User: The target is an acyl carrier protein from Eubacteriales, the small protein that carries growing fatty acyl chains during lipid synthesis. The binder is an antibody Fv, with heavy chain HC and light chain LC, each numbered sequentially.
Target sequence: MDRNEILNKLREIFSDKLKIVSNPEMVNESTNLSTDYNIDSMKVISLIVELEELFGISIDSEDITIETLTEVGKLITFIENGK
Starting design, HC and LC: VH: QVQLVESGGGLVQPGGSLRLSCAASGFTSRASALSWVRQAPGKGLEWVSAIFVLTDPTYYADSVKGRFTISRDNSKNTLYLQMNSLRAEDTAVYYCARSRISRRRAAAFDVWGQGTLVTVSS VL: QSALTQPASVSGSPGQSITISCTGTSSDVRYLDYVSWYQQHPGKAPKLMIYGDSNRPSGVSNRFSGSKSGNTASLTISGLQAGDEADYYCSSALDNPLDVVFGTGTKVEIK

This is the structural model for those sequences.
């Protein structure tokens, strides 16, 4: 899965599942969910759950940071590496 | 790996207060939840409270809401349970336990401390 | 507090298999999300035996297996041994992964 495919799937999560983004096309690799969309702690938990379901990410083998979850470019790199 | 060690248990009178600590070693503040789980003598496990390490939302069982406060100190990798207005029914071994945040591992406590005894008695 | 319902005790003979059930109630836990199982020997902390309904952590014998059907999860212990005599608990998250409920507990006896 290339980076553009990952980005499009993340846009769907942010818009449809988390409902923190009204215009998903504005989301790009420089987007910060914390500063640009003010994601709260409950939505971060929901994001983690959605990432596991959609991408099969295993959090058991790696520590993840708030920066990785909220900085879209870092999140894409994390997903691309299979964690 | 992650190890948890509880402390701060003891004997306290009804209406009193006590603060429990749970020192985590080998732990990083990632997508983990830390919980307090208690077990009254001869009884089953009862979940008490949890905190999500990454962003700090907290949750409480109805039996302790308003009396107990979970918190943690990021700089010391330490979890706390402040217990106020203690009652005889709060007598239990209190365990600190870790789970990871994922759908399959929610409520899956894969690391436990050995527990600390709290006795509430006149 | 809500609890998942377990039988108070289950017994079996050495070498046989037993099954422990864990059922959600109709009030607070209308269906089970992913279920975990714990073994607890007297005076010891619980030990995670099964997570995510059927997964065994590293170091847990394959004699322990988990399954779930509808609103009932099951822990099966095959090849029953004296060391399996302990209390067993299930757990599940409610609506939120931080909001956890335990089962009522089952004492396993070897006869």
């Amino acid at each position: 899965m290339d980076r553009n495919e990952i980005l499009n799937k993340l846009r769907e999560i942010f818009s449809d599942k988390l409902k923190i983004v009204s215009n998903p096309e504005m989301v790009n690799e420089s987007t910060n969910l914390s500063t640009d969309y003010n994601i709260d702690s409950m939505k971060v938990i929901s994001l983690i759950v959605e990432l596991e379901e959609l991408f099969g990410i295993s959090i058991d083998s790696e520590d993840i940071t708030i920066e990785t979850l909220t900085e879209v470019g870092k999140l894409i790199t994390f997903i691309e590496n299979g964690k | 790996q992650v190890q948890l060690v509880e402390s701060g248990g003891g004997l306290v009178q009804p209406g009193g207060s006590l603060r429990l600590s749970c020192a985590a070693s080998g732990f990083t503040s990632r997508a983990s939840a830390l919980s307090w789980v208690r077990q009254a003598p001869g009884k089953g496990l009862e979940w008490v409270s949890a905190i999500f390490v990454l962003t700090d939302p907290t949750y409480y069982a109805d039996s302790v809401k308003g009396r107990f406060t979970i918190s943690r100190d990021n700089s010391k990798n330490t979890l706390y349970l402040q217990m106020n207005s203690l009652r005889a029914e709060d007598t239990a071994v209190y365990y600190c336990a870790r789970s990871r945040i994922s759908r399959r591992r929610a409520a899956a406590f894969d690391v436990w401390g050995q527990g600390t005894l709290v006795t509430v008695s006149s | 507090q809500s609890a998942l319902t377990q039988p108070a005790s289950v017994s079996g003979s050495p070498g046989q298999s037993i099954t422990i059930s864990c059922t959600g109630t109709s009030s607070d836990v209308r269906y089970l999300d992913y279920v975990s199982w714990y073994q607890q020997h007297p005076g010891k902390a619980p030990k995670l035996m099964i997570y995510g309904d059927s997964n065994r952590p590293s170091g847990v014998s394959n004699r322990f297996s988990g399954s779930k059907s509808g609103n009932t999860a099951s822990l099966t212990i095959s090849g029953l041994q004296a060391g399996d005599e302990a209390d067993y608990y299930c757990s599940s998250a409610l609506d939120n992964p931080l909001d956890v409920v335990f089962g009522t507990g089952t004492k396993v006896e070897i006869k």
What does the site look like?

Model: It centers on a helix running from S41 to E53. I45, I48 and V49 give it a greasy face, and E52 and E53 add negative charge. Beside it lies a loop, S58 to T65, with acidic D60, E62 and D63, followed by I66 and L69. Every structure and binding outcome discussed here is computed, not measured in an experiment.

User: The first step makes two replacements in CDR-H3, HC R103->H and HC R105->N. What happens?

Model: Predicted affinity stays about level, so the working design is unchanged. Neither the old nor the new side chains are placed reliably in the model, so the contacts offer no explanation.

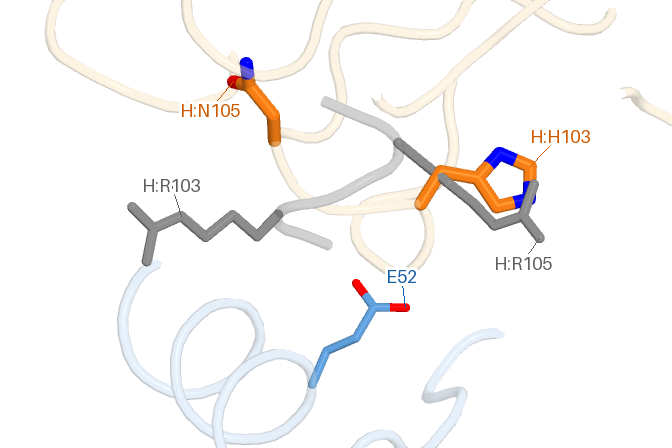
HC R103->H and R105->N, with old side chains gray, new ones orange and target residue E52 blue. Here and below, any dashes link polar atoms that lie close in one sampled model; the description keeps to bonds found in a majority of the models.

User: The next step moves to CDR-H1, with HC T28->I and HC R30->S together. How does it compare?

Model: It scores about the same as the working design, which stays as it was. S30 is modelled with a hydrogen bond to the backbone of target I64, while I28 has no lasting contact. The arginine's earlier position is uncertain, so what the serine replaces is unclear.

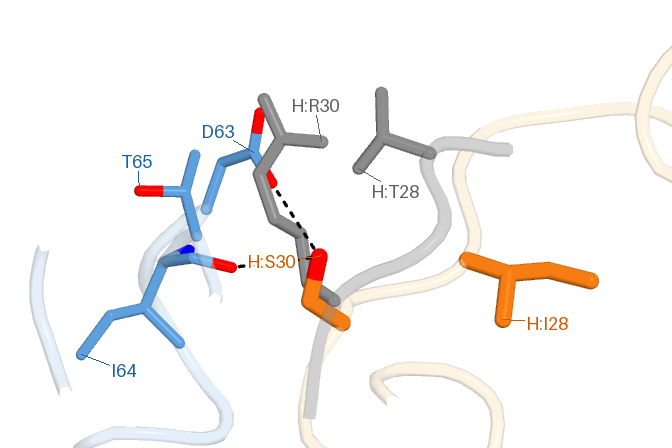
HC T28->I and R30->S, near target residues D63, I64 and T65.

User: What about HC F52->L, a single replacement in CDR-H2?

Model: This one is expected to reduce affinity, and F52 stays. Leucine is smaller and lacks the aromatic ring, which may matter beside a greasy helix. That is only an inference, because neither side chain is confidently placed.

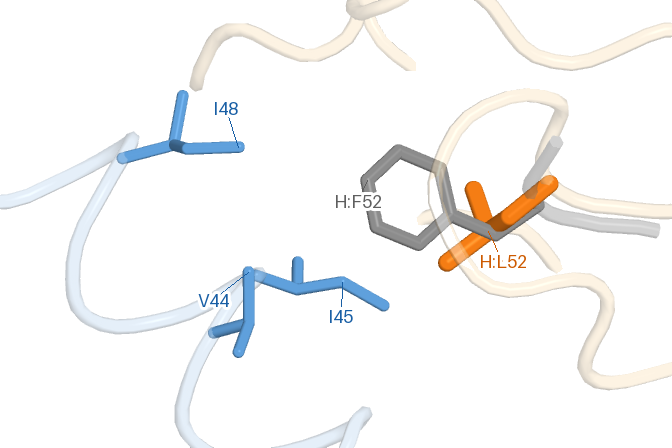
HC F52->L, near target residues V44, I45 and I48.

User: Now HC R30->L, alone in CDR-H1?

Model: The score falls below the working design, so R30 remains. Leucine has neither charge nor hydrogen-bonding ability, a likely drawback beside an acidic loop. Serine, which is at least polar, held level here when paired with T28->I. The model does not fix either side chain's position in this step.

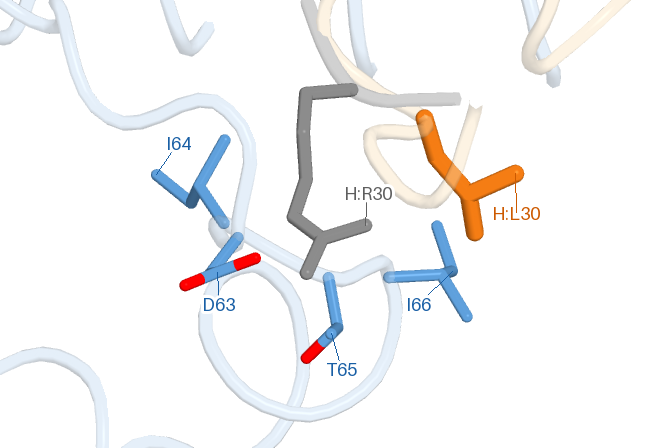
HC R30->L, near target residues D63, I64, T65 and I66.

User: And HC P57->V, in CDR-H2?

Model: Predicted affinity increases, and V57 enters the working design. The proline had no dependable placement, whereas V57 is modelled against target S41 and M42. A compact, nonpolar side chain probably suits the methionine.

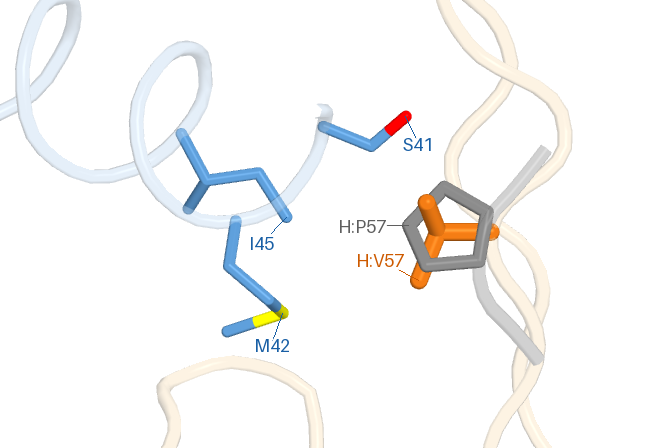
HC P57->V, near target residues S41, M42 and I45.

User: The next step pairs HC L54->I in CDR-H2 with HC I101->N in CDR-H3. What is the result?

Model: A large predicted loss, so both replacements are dropped. Beforehand, L54 sits against target T65, and I101 lightly touches I45, I48, V49 and E52. Afterwards neither new side chain has a trustworthy position. Polar asparagine may fit poorly among those greasy residues, but this step cannot divide the blame between the two.

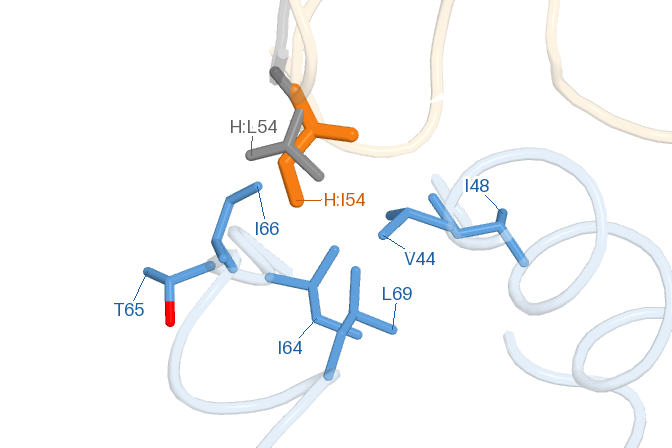
HC L54->I, near target residues V44, I48, I64, T65, I66 and L69.

User: What if HC V53->E in CDR-H2 is combined with LC P97->F in CDR-L3?

Model: The prediction barely moves, and the working design keeps V53 and P97. Position 53 has no lasting target contact with either residue. F97 rests on I45, just as the proline does. HC T55 gains a hydrogen bond to S41 and LC N96 a contact with M42, yet the score does not reflect these additions.

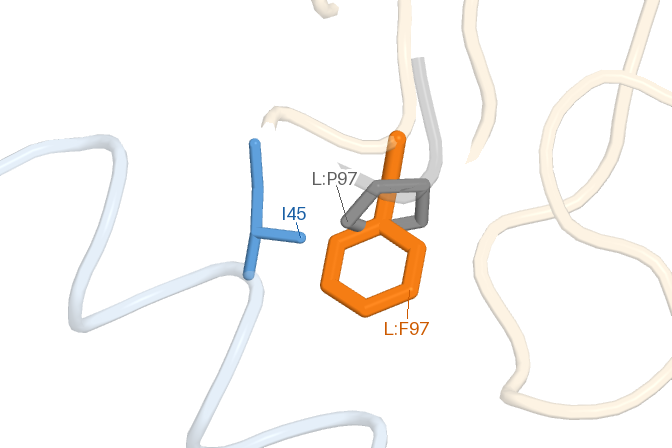
LC P97->F, near target residue I45.

User: Next is HC I101->Y, a single replacement in CDR-H3?

Model: It is expected to weaken binding, so I101 stays. The isoleucine's light contacts with I45, I48, V49 and E52 give way to a tyrosine the model cannot place with confidence. Tyrosine may simply be too bulky here.

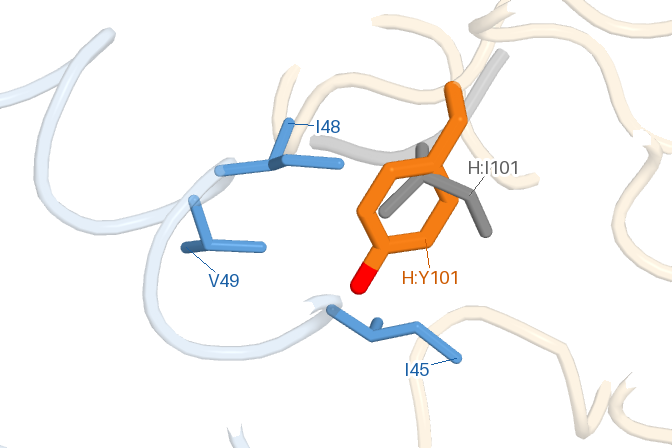
HC I101->Y, near target residues I45, I48 and V49.

User: How does LC P97->Y do, on its own in CDR-L3?

Model: It brings a large predicted gain, and Y97 is carried forward. Proline covers only I45, while Y97 covers both I45 and V49. The broad aromatic side chain probably shields more of the greasy helix; F97, tried alongside V53->E, reached I45 alone. Elsewhere, HC S102 gains a hydrogen bond to E52 and HC I101 settles on I48, while HC S29 loses its hydrogen bond to the backbone of D60.

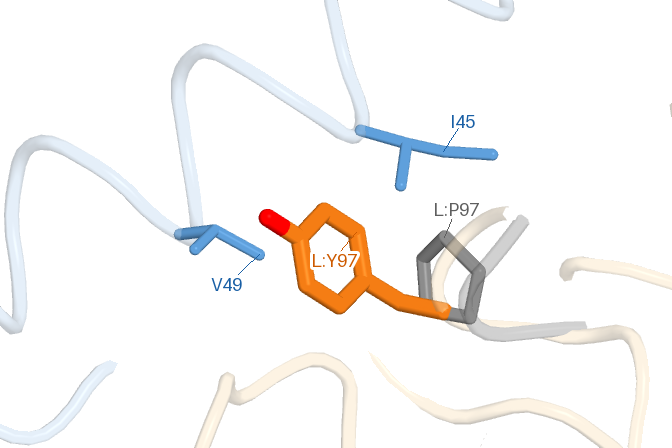
LC P97->Y, near target residues I45 and V49.

User: Then HC R30->K in CDR-H1 and HC Y59->L in CDR-H2, together?

Model: The pair scores above the working design, and both replacements are kept. K30 retains the positive charge and the same light touch on I64. L59 gives up the tyrosine's contact with M42, though HC V57 now covers that methionine. HC T55 exchanges its hydrogen bond to S41 for packing against V44. The contacts do not show which replacement helps.

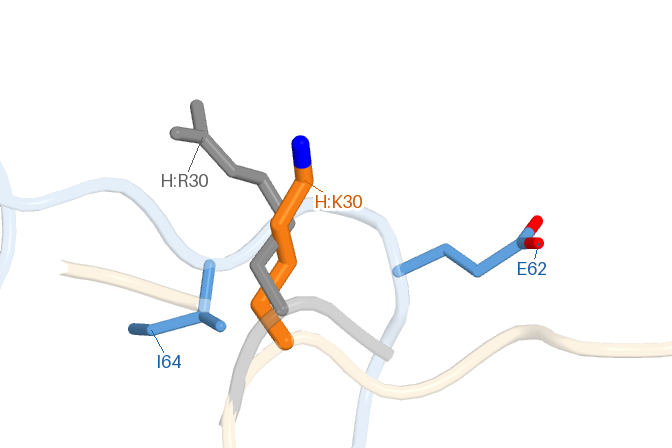
HC R30->K, near target residues E62 and I64.

User: What does HC L54->P do in CDR-H2?

Model: Predicted affinity decreases sharply, and L54 is retained. Leucine's packing on T65 becomes a faint contact with I66. HC F52 also loses I48, and HC I101 loses I45. Proline is rigid and smaller than leucine, so it may both fill the spot poorly and disturb the loop.

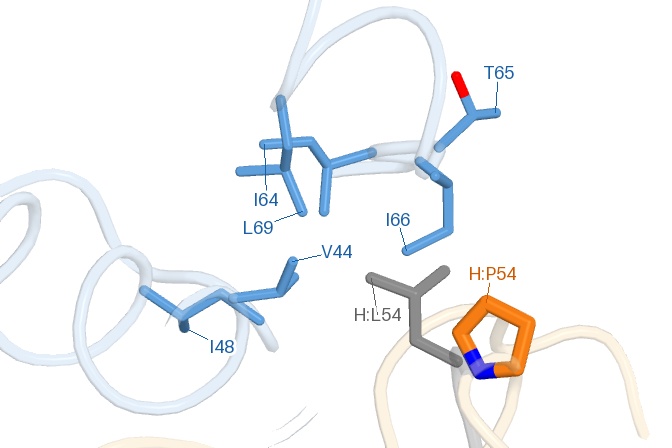
HC L54->P, near target residues V44, I48, I64, T65, I66 and L69.

User: And HC V57->I with HC L59->P, both in CDR-H2?

Model: The outcome is far below the working design, so V57 and L59 stay. I57 actually keeps S41 and M42 and adds I45, while position 59 has no lasting contact before or after. HC I101 does lose I45. Proline's rigidity might disturb the loop, but the contacts do not settle it, and the two effects cannot be separated.

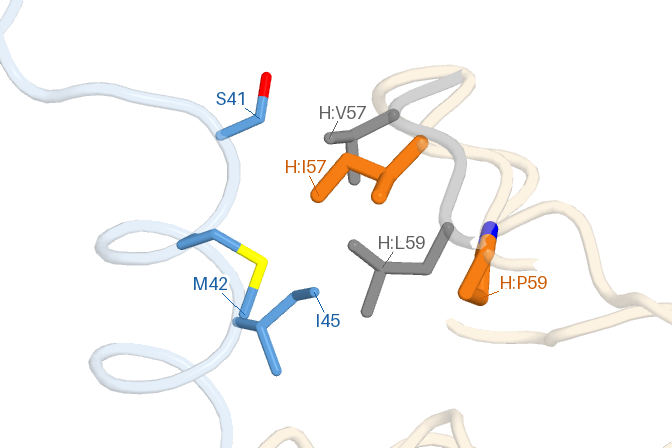
HC V57->I and L59->P, near target residues S41, M42 and I45.

User: What about HC A31->V, in CDR-H1?

Model: There is a predicted gain, and V31 joins the working design. Alanine reaches only I59; V31 covers I48 as well, plausibly because it offers more nonpolar surface. Nearby, HC K30 gains hydrogen bonds to the backbone of E62 and I64, and HC S29 gains one to D60. Some packing by HC T55 and HC I101 is lost.

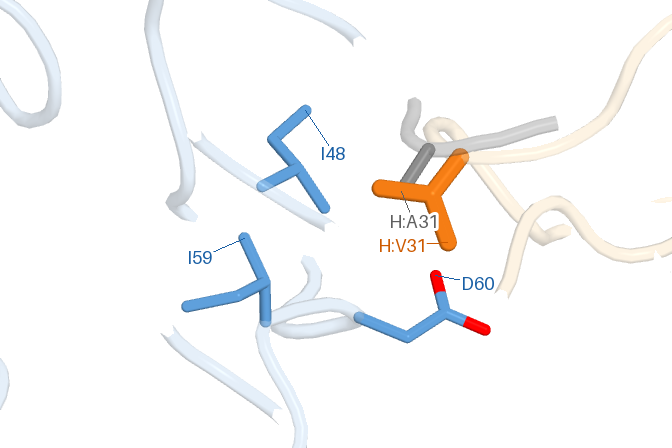
HC A31->V, near target residues I48, I59 and D60.

User: Now HC L54->V, in CDR-H2?

Model: The model expects much weaker binding, and L54 stays again. V54 only grazes I48, I66 and L69, and the packing on T65 disappears. Valine is shorter, so it probably fills this spot less well. New hydrogen bonds from HC S102 to E52 and LC Y97 to S46 do not rescue the score.

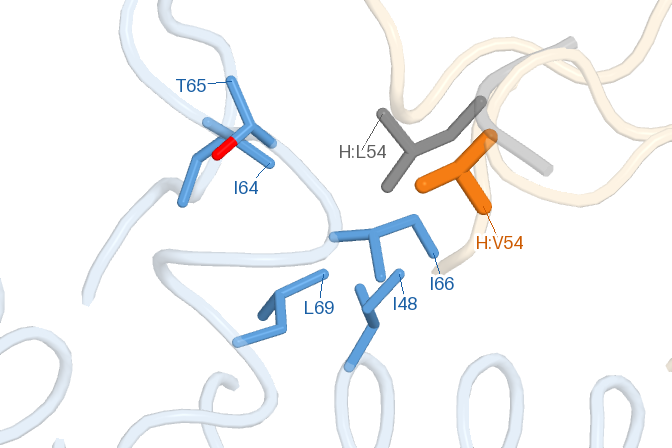
HC L54->V, near target residues I48, I64, T65, I66 and L69.

User: And HC R105->S, in CDR-H3?

Model: Predicted affinity is essentially unchanged, so R105 remains. Neither residue holds a lasting target contact, which fits the flat result. LC Y97 loses its packing on S46, with no clear effect.

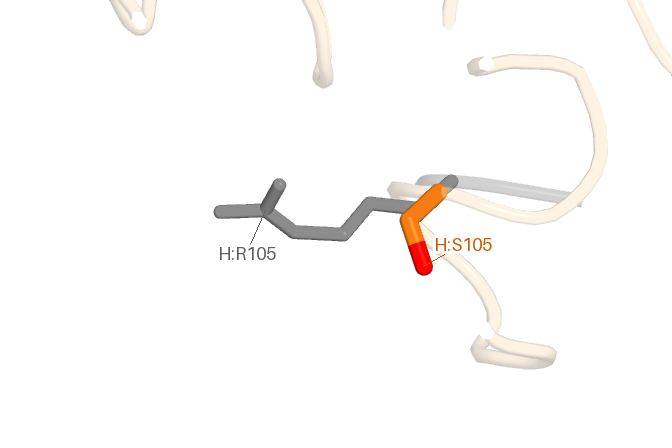
HC R105->S, with no target residue close enough to be drawn.

User: Which design stands at the end?

Model: The one carrying HC P57->V, LC P97->Y, HC R30->K with Y59->L, and HC A31->V. It is predicted to be far better than the start, with a confidently modelled interface.
Final design, HC and LC: VH: QVQLVESGGGLVQPGGSLRLSCAASGFTSKVSALSWVRQAPGKGLEWVSAIFVLTDVTLYADSVKGRFTISRDNSKNTLYLQMNSLRAEDTAVYYCARSRISRRRAAAFDVWGQGTLVTVSS VL: QSALTQPASVSGSPGQSITISCTGTSSDVRYLDYVSWYQQHPGKAPKLMIYGDSNRPSGVSNRFSGSKSGNTASLTISGLQAGDEADYYCSSALDNYLDVVFGTGTKVEIK

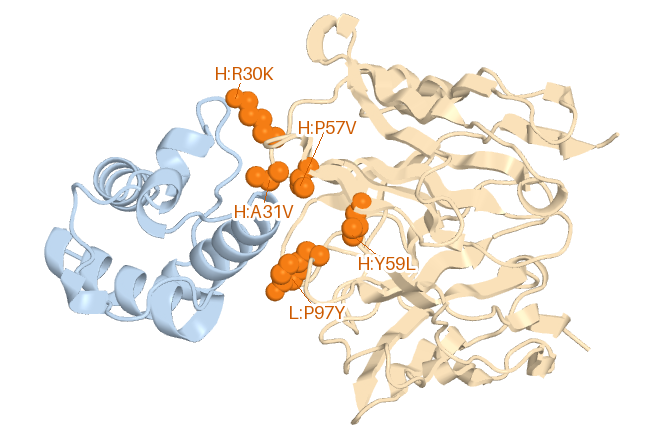
The whole final complex, with the target pale blue, the binder pale orange and the side chains that differ from the start shown as orange spheres.

User: So what does this target want from a binder?

Model: The predictions favor nonpolar side chains over the greasy helix, matched to each spot. LC 97 favors tyrosine, over I45 and V49. HC 52 favors phenylalanine over leucine, and HC 31 favors valine over alanine. HC 54 wants leucine: valine and proline each cost a lot, and isoleucine failed in a pair. HC 101 favors isoleucine over tyrosine, with asparagine doubtful because it was tested only alongside L54->I. At HC 57, valine beats proline; isoleucine is unresolved, having been tried only with L59->P.

Near the acidic loop, HC 30 should stay polar, since leucine scores worse. Lysine looks suitable, though it arrived together with Y59->L. In the final model, HC R100 forms salt bridges with E52 and D60, and HC R104 with E53. Those arginines match the target's negative charge, but neither was varied, so their importance is inferred. HC 105 appears tolerant, making it a poor place to look for gains.